# Mutations in a minibinder against an Enterobacterales HNH endonuclease motif protein

The binder covers a mostly helical surface, with some strand and loop, on an HNH endonuclease signature motif containing protein from Enterobacterales. Hydrophobic side chains lie among charged ones across this surface.

Target sequence: MTLWKQTQYVNYEVSSNGEVRNTKTGNYLTQSYSKSNGYYKVTLTVYEDGKSKSYPIETHRLVAETFLSKPQTNKRLVVDNINSDKRDNNISNLQWITYSENSCKAVRKKQNEPRLTPVQKDEVKALYTGGMSCINITLFMNEKYNRSTHRQTYTKVAKDN

The starting design is a three-helix minibinder of 63 residues: SDEEELRRLGRRFGLDLDAFMRAYADLFEERNGRPMTRAEERQVREDALVAFYRLVARARAAQ

The predicted pose of the binder on its target:
């Protein structure tokens, strides 16, 4: 299934797969490829005060701005292709991260996930107390925080008094 | 509706959209120590839908 959502640009929707269409005409926009950085771009035309204005925007950024809530921070944010494939603009492959986090990802190194934060541990306990199974807690927390943590870790946290 | 279709699709993989929605809302209110406004309810609901869609998409790809 494919979700469609109205962008901040009048008459343009973007899909969960990274497709862009004009809602008045039904036409899909052609996306151009940037050889310099590898990102796809679209140009949106918006009419304001009887004049048109063109907005060139990277498709992955348009998708993320439309579908994904930004973290609350004053730090500089960028959109990351989680699997490093810049052609895959599905919302399941996009996330907001800080510029410094993106730089650390590019340098590559720690293969291990960081430990759960105290806030994350408190969330696990709250979900468990609220009746969520440890299997579902694992799926929920791994999706919310983009983690691959084993159920055993969440189970220990949930049951730790 | 997209929500109903997503709910049905999620059930095929043992995923419960309504539990997911409740968890998002509950954790927001716990963290902030107050009820959500109407605007916050809409945003939290949309965030939960997007997160659930992403989870279902990954589950389908693993099949």
């Amino acid at each position: 299934m494919t979700l469609w959502k109205q962008t901040q640009y009048v008459n343009y929707e973007v899909s969960s797969n990274g497709e862009v269409r004009n809602t008045k005409t039904g036409n899909y926009l052609t996306q151009s490829y940037s050889k310099s950085n590898g990102y796809y771009k679209v140009t949106l035309t918006v009419y304001e005060d009887g004049k048109s204005k063109s907005y060139p925007i990277e498709t992955h950024r348009l998708v993320a701005e439309t579908f994904l809530s930004k973290p609350q921070t004053n730090k500089r944010l960028v959109v990351d292709n989680i699997n490093s494939d810049k052609r895959d603009n599905n919302i399941s492959n996009l996330q907001w991260i800080t510029y410094s986090e993106n730089s650390c990802k590019a340098v590559r190194k720690k293969q291990n996930e960081p430990r759960l934060t105290p806030v994350q541990k408190d969330e696990v306990k709250a979900l468990y107390t609220g009746g969520m199974s440890c299997i579902n807690i694992t799926l929920f927390m791994n999706e919310k925080y983009n983690r691959s943590t084993h159920r055993q870790t969440y189970t220990k946290v949930a049951k730790d008094n | 509706s997209d929500e109903e279709e997503l709910r049905r699709l999620g059930r095929r993989f043992g995923l419960d959209l309504d539990a997911f929605m409740r968890a998002y809302a509950d954790l927001f209110e716990e963290r902030n120590g107050r009820p959500m406004t109407r605007a916050e309810e809409r945003q939290v609901r949309e965030d939960a839908l997007v997160a659930f869609y992403r989870l279902v998409a990954r589950a389908r790809a693993a099949q």

All structures and outcomes are computed, with each verdict resting on a score for the predicted interface and none on a laboratory measurement. Each round mutates the parent, meaning the best design so far, and is compared with it.

## Round 1: E5M

Binder Glu5, in helix 1, rests against target Met1. With methionine in its place, the design is inferior by the score. The variant cannot be placed reliably on the target, so no contacts explain the result.

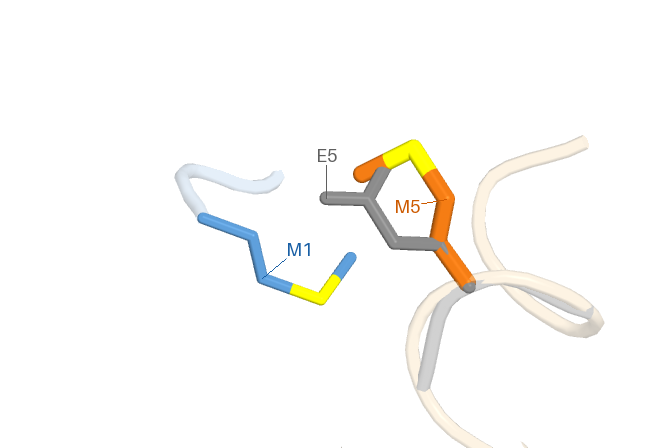
E5M overlaid on the parent's pose near target Met1, with the old side chain gray, the new one orange and the target blue. The close-ups each come from a single predicted structure, whose polar contacts are dashed; some don't hold up in repeat predictions, and the text doesn't count them.

## Round 2: Y24Q/E30W

In binder helix 2, Tyr24 lies against target Phe140, while Glu30 grazes target Ala126. The modelled interface deteriorates, and the binder's position becomes uncertain. Lost aromatic packing is a possible cause, but the two mutations are not separated.

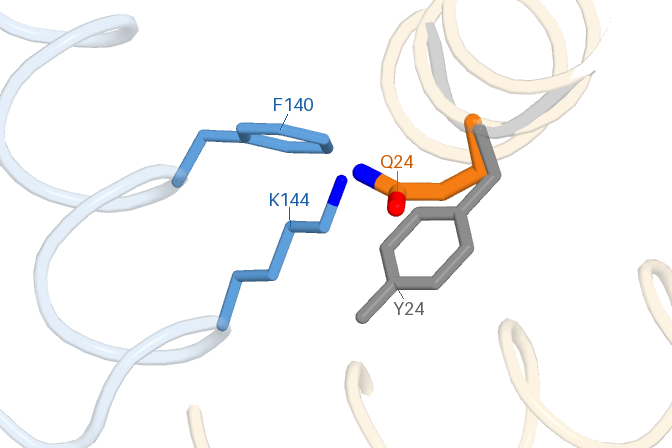
Y24Q overlaid on the parent's pose, with target Phe140 and Lys144.

## Round 3: A51T/Y53M

Both sites are in binder helix 3. Ala51 lightly touches target Glu143. Tyr53 contacts target Met1, Leu3, Ser16 and Ile91, and hydrogen bonds to Ser16 and the Met1 backbone. Computed binding goes down, with no dependable pose. Methionine lacks tyrosine's ring and hydroxyl, although either mutation could be responsible.

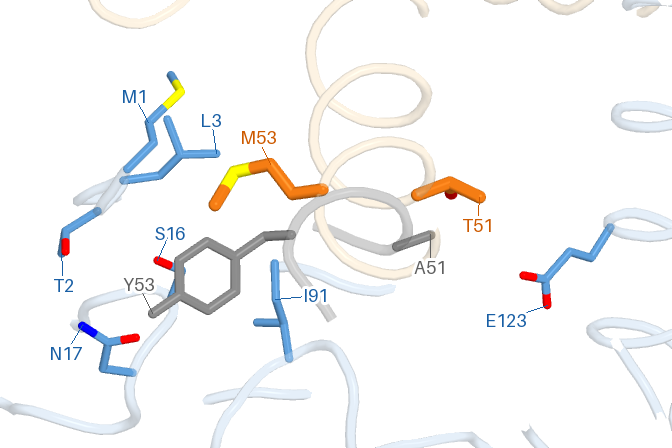
A51T/Y53M with target Met1, Leu3, Ser16, Ile91 and Glu123.

## Round 4: R31A

Binder Arg31, in helix 2, forms a salt bridge with target Glu123 and a hydrogen bond with Tyr145, close to the like charge of Lys144. The alanine variant is inferior by the score, and its placement is unresolved. Losing those polar bonds probably outweighs any relief from repulsion.

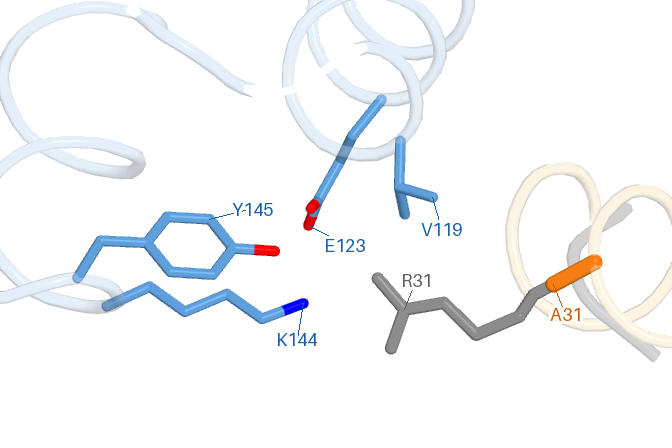
R31A with target Val119, Glu123, Lys144 and Tyr145.

## Round 5: E5M/Y53M

Binder Glu5 and Tyr53 both touch target Met1, and the tyrosine also reaches Leu3, Ser16 and Ile91. When both become methionine, the modelled interface deteriorates. No clear pose emerges, and because E5M is unfavorable alone, the effect of Y53M remains unknown.

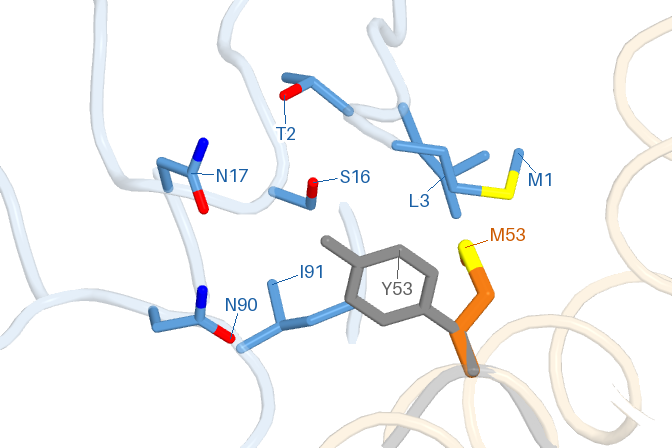
Y53M overlaid on the parent's pose, with target Met1, Leu3, Ser16 and Ile91.

## Round 6: R31M/Y53W

These mutations replace binder Arg31, the partner of target Glu123, and binder Tyr53, which bonds to target Met1 and Ser16. Computed binding goes down. The geometry is uncertain, but bulk may be a poor substitute for the missing charge and hydroxyl.

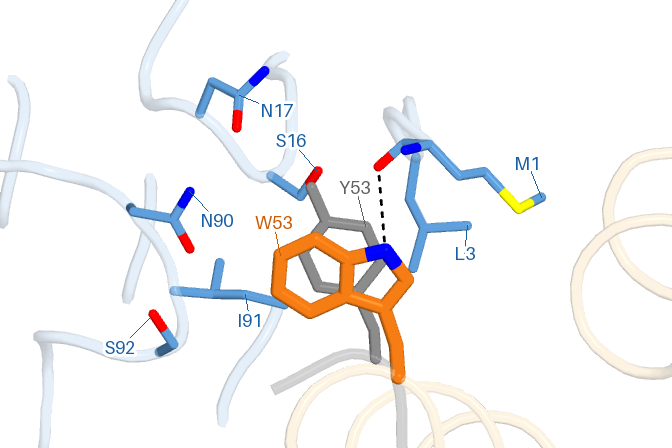
Y53W with target Met1, Leu3, Ser16 and Ile91.

## Round 7: L27H/Q43Y

Binder Leu27, in helix 2, sits against target Glu123, Leu127 and Phe140, whereas Gln43, in helix 3, makes no lasting contact. The pair is inferior by the score and leaves the docking unsettled. Polar histidine may suit this largely hydrophobic patch poorly, though Q43Y could also contribute.

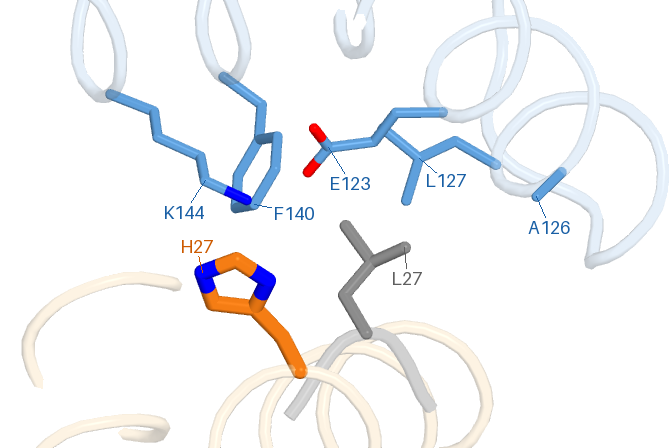
L27H with target Glu123, Leu127 and Phe140.

## Round 8: L6W/A51K

Leu6, in binder helix 1, contacts target Met1, and binder Ala51 just reaches target Glu143. The modelled interface deteriorates. Lysine could in principle pair with that glutamate, but there is no trustworthy structure to show it, and either larger side chain might crowd the interface.

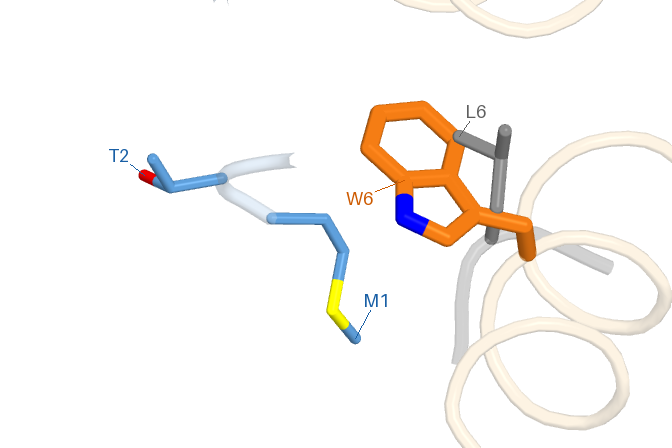
L6W with target Met1 and Thr2.

## Round 9: A51T

Threonine alone now replaces binder Ala51, at its marginal contact with target Glu143. Computed binding goes down, and the binder has no well-defined position. This parent's arrangement may accommodate a branched side chain poorly here.

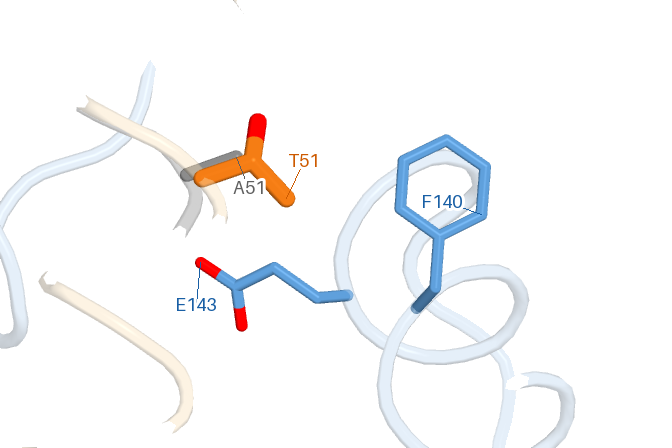
A51T with target Phe140 and Glu143.

## Round 10: A51Y

The same binder alanine beside target Glu143 becomes tyrosine. The variant is inferior by the score. Although its contacts cannot be read, the result fits limited room at position 51 in this parent.

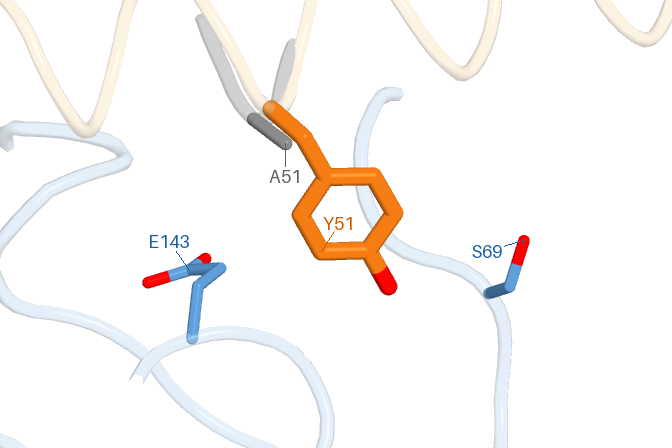
A51Y with target Ser69 and Glu143.

## Round 11: R54H

Binder Arg54, in helix 3, hydrogen bonds to the backbone of target Ile91 and Leu94, touches Ser92 and forms a salt bridge with Glu143. With histidine, the modelled interface deteriorates and no reliable pose remains. A short, rigid ring may fit this site less well than a flexible chain.

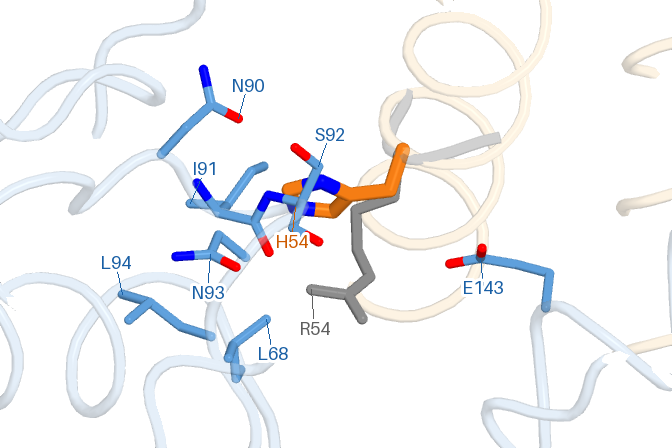
R54H overlaid on the parent's pose, with target Ile91, Ser92, Leu94 and Glu143.

## Round 12: D16N/A48M

Binder Asp16 lies in the loop after helix 1, and Ala48 in helix 3. Neither touches the target consistently. Computed binding goes up by a large margin, and the double mutant becomes the parent.

Met48 settles against target Leu127 and Phe140, while Asn16 brushes target Gly130. The binder shifts: its Phe13 gains contact with target Met132 and Asn136, including a hydrogen bond from its backbone to Asn136. Binder Phe20 and Ala23 leave target Phe140, and binder Asp2 leaves target Leu3. Flexible, nonpolar methionine plausibly anchors the new pose on the hydrophobic patch, but neither mutation is tested alone.

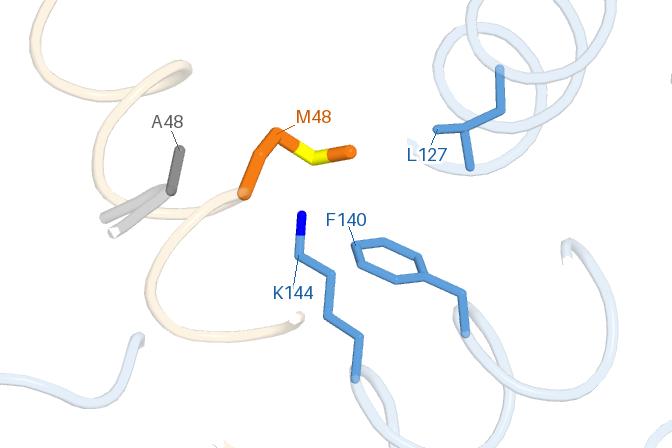
A48M with target Leu127, Phe140 and Lys144.

## Round 13: R54V

In the new parent, binder Arg54 contacts target Leu68, Ile91 and Glu143 and still bonds to the Ile91 and Leu94 backbone. Valine is inferior by the score and is not kept.

Val54 retains the packing partners but loses the hydrogen bonds. Elsewhere, the binder loop gains contact with target Gly130, while binder Phe13 loses target Met132 and Leu139. A short, nonpolar side chain may be a poor match for this partly polar site.

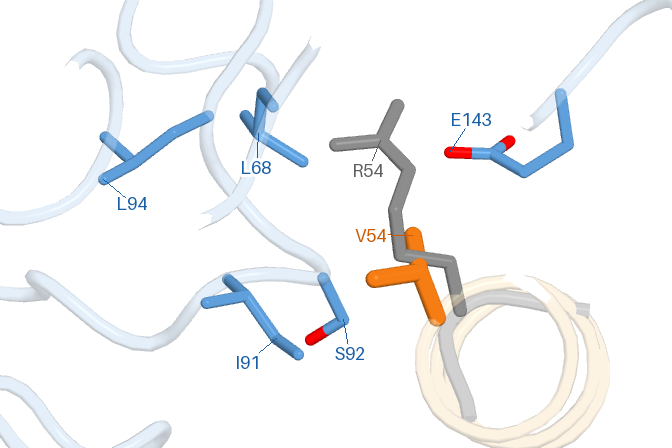
R54V with target Leu68, Ile91, Leu94 and Glu143.

## Round 14: A51T

Since the shift, binder Ala51 lies against target Phe140 and Lys144. With threonine there, the modelled interface improves, and the mutation is carried forward.

Thr51 keeps those neighbors and adds target Glu143. In the binder loop, Gly14 gains a backbone hydrogen bond with target Met132, and Leu15 meets target Leu127 and Gly130. Binder Asp2 and Leu6 release target Met1, and binder Phe13 releases Met132. The mutation that was unfavorable in round 9 thus helps here, probably because the shifted pose offers a space that threonine can fill.

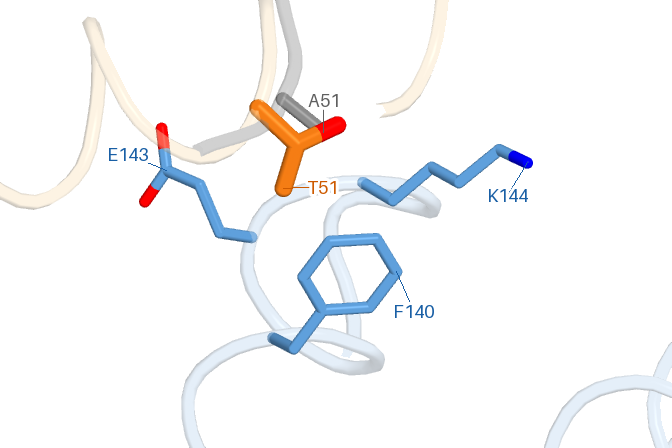
A51T with target Phe140, Glu143 and Lys144.

## Round 15: R54E

This mutation reverses the charge of binder Arg54, which in this parent pairs with target Glu143 and bonds to the Ile91 and Leu94 backbone. Computed binding is about the same, and the parent stays.

Glu54 touches target Glu143 despite their like charges, and the backbone bonds disappear. Binder Glu46 also loses its salt bridge to target Lys5, and binder Tyr53 leaves target Met1 and Leu3. The contacts do not explain this tolerance, which cautions against blaming the histidine and valine results on lost hydrogen bonds alone.

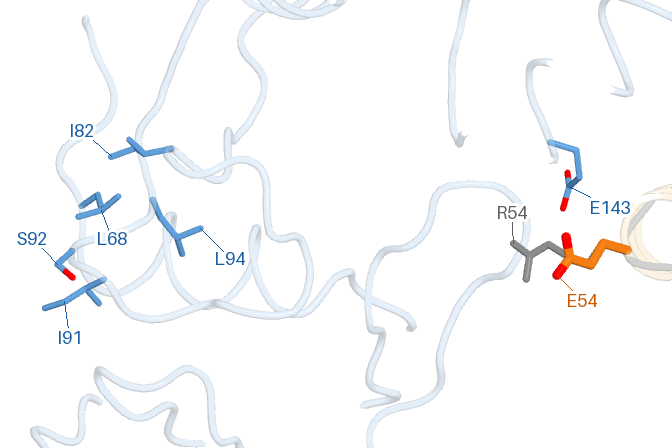
R54E with target Ile91, Ser92, Leu94 and Glu143.

## Round 16: N16D/A19R

Binder Asn16 shares a backbone hydrogen bond with target Gly130, and Ala19, in helix 2, skims target Thr129 and Gly130. The variant is level with the parent by the score and is not adopted.

Asp16 keeps the backbone bond, and Arg19 adds a hydrogen bond to the target Thr129 backbone. Position 16 appears to act through its main chain, which hints that Met48 matters more in round 12, although Arg19 could mask a cost of aspartate.

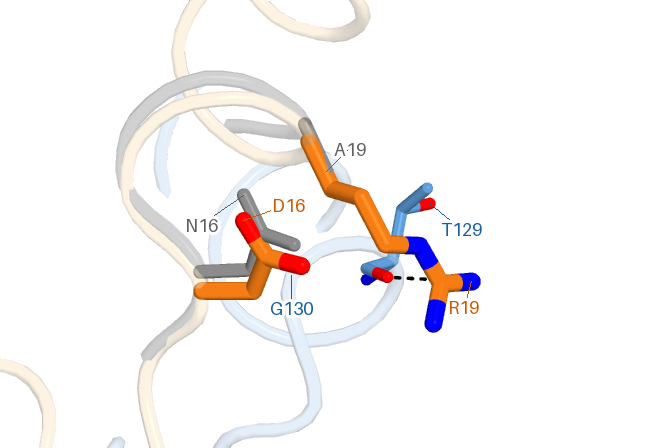
N16D/A19R with target Thr129 and Gly130.

## The resulting design

The best design is that of round 14, D16N/A48M/A51T, which is far superior to the start by the score and has a confidently predicted interface.

Final sequence: SDEEELRRLGRRFGLNLDAFMRAYADLFEERNGRPMTRAEERQVREDMLVTFYRLVARARAAQ

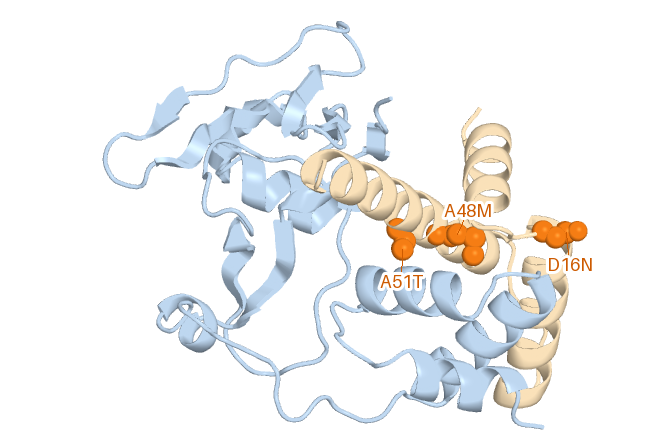
The final complex, with the target pale blue, the binder pale orange and the side chains that differ from the start as orange spheres.

## What this target wants from a binder

The predictions favor hydrophobic coverage of target Phe140 and Leu139 by binder helix 3: methionine at 48, threonine at 51, phenylalanine at 52 and leucine at 55. Threonine helps only in the pose reached with D16N/A48M. Alongside, the binder loop pairs its backbone with target Gly130 and Met132, and nonpolar Leu15 covers target Leu127.

Polar contacts surround this patch. Binder Arg54 and Arg58 pair with target Glu143, Glu46 with target Lys5, and Arg31 with target Asp122. At 54, the predictions favor a flexible, charged side chain, since glutamate matches arginine while histidine and valine fall short.

Mutations to avoid include methionine at 5, alanine at 31 and tyrosine at 51. Replacing binder Leu6, Tyr24, Leu27 or Tyr53 also lowers computed binding, though always alongside another mutation. These cautions all come from the starting pose and, as A51T shows, may change when the binder shifts.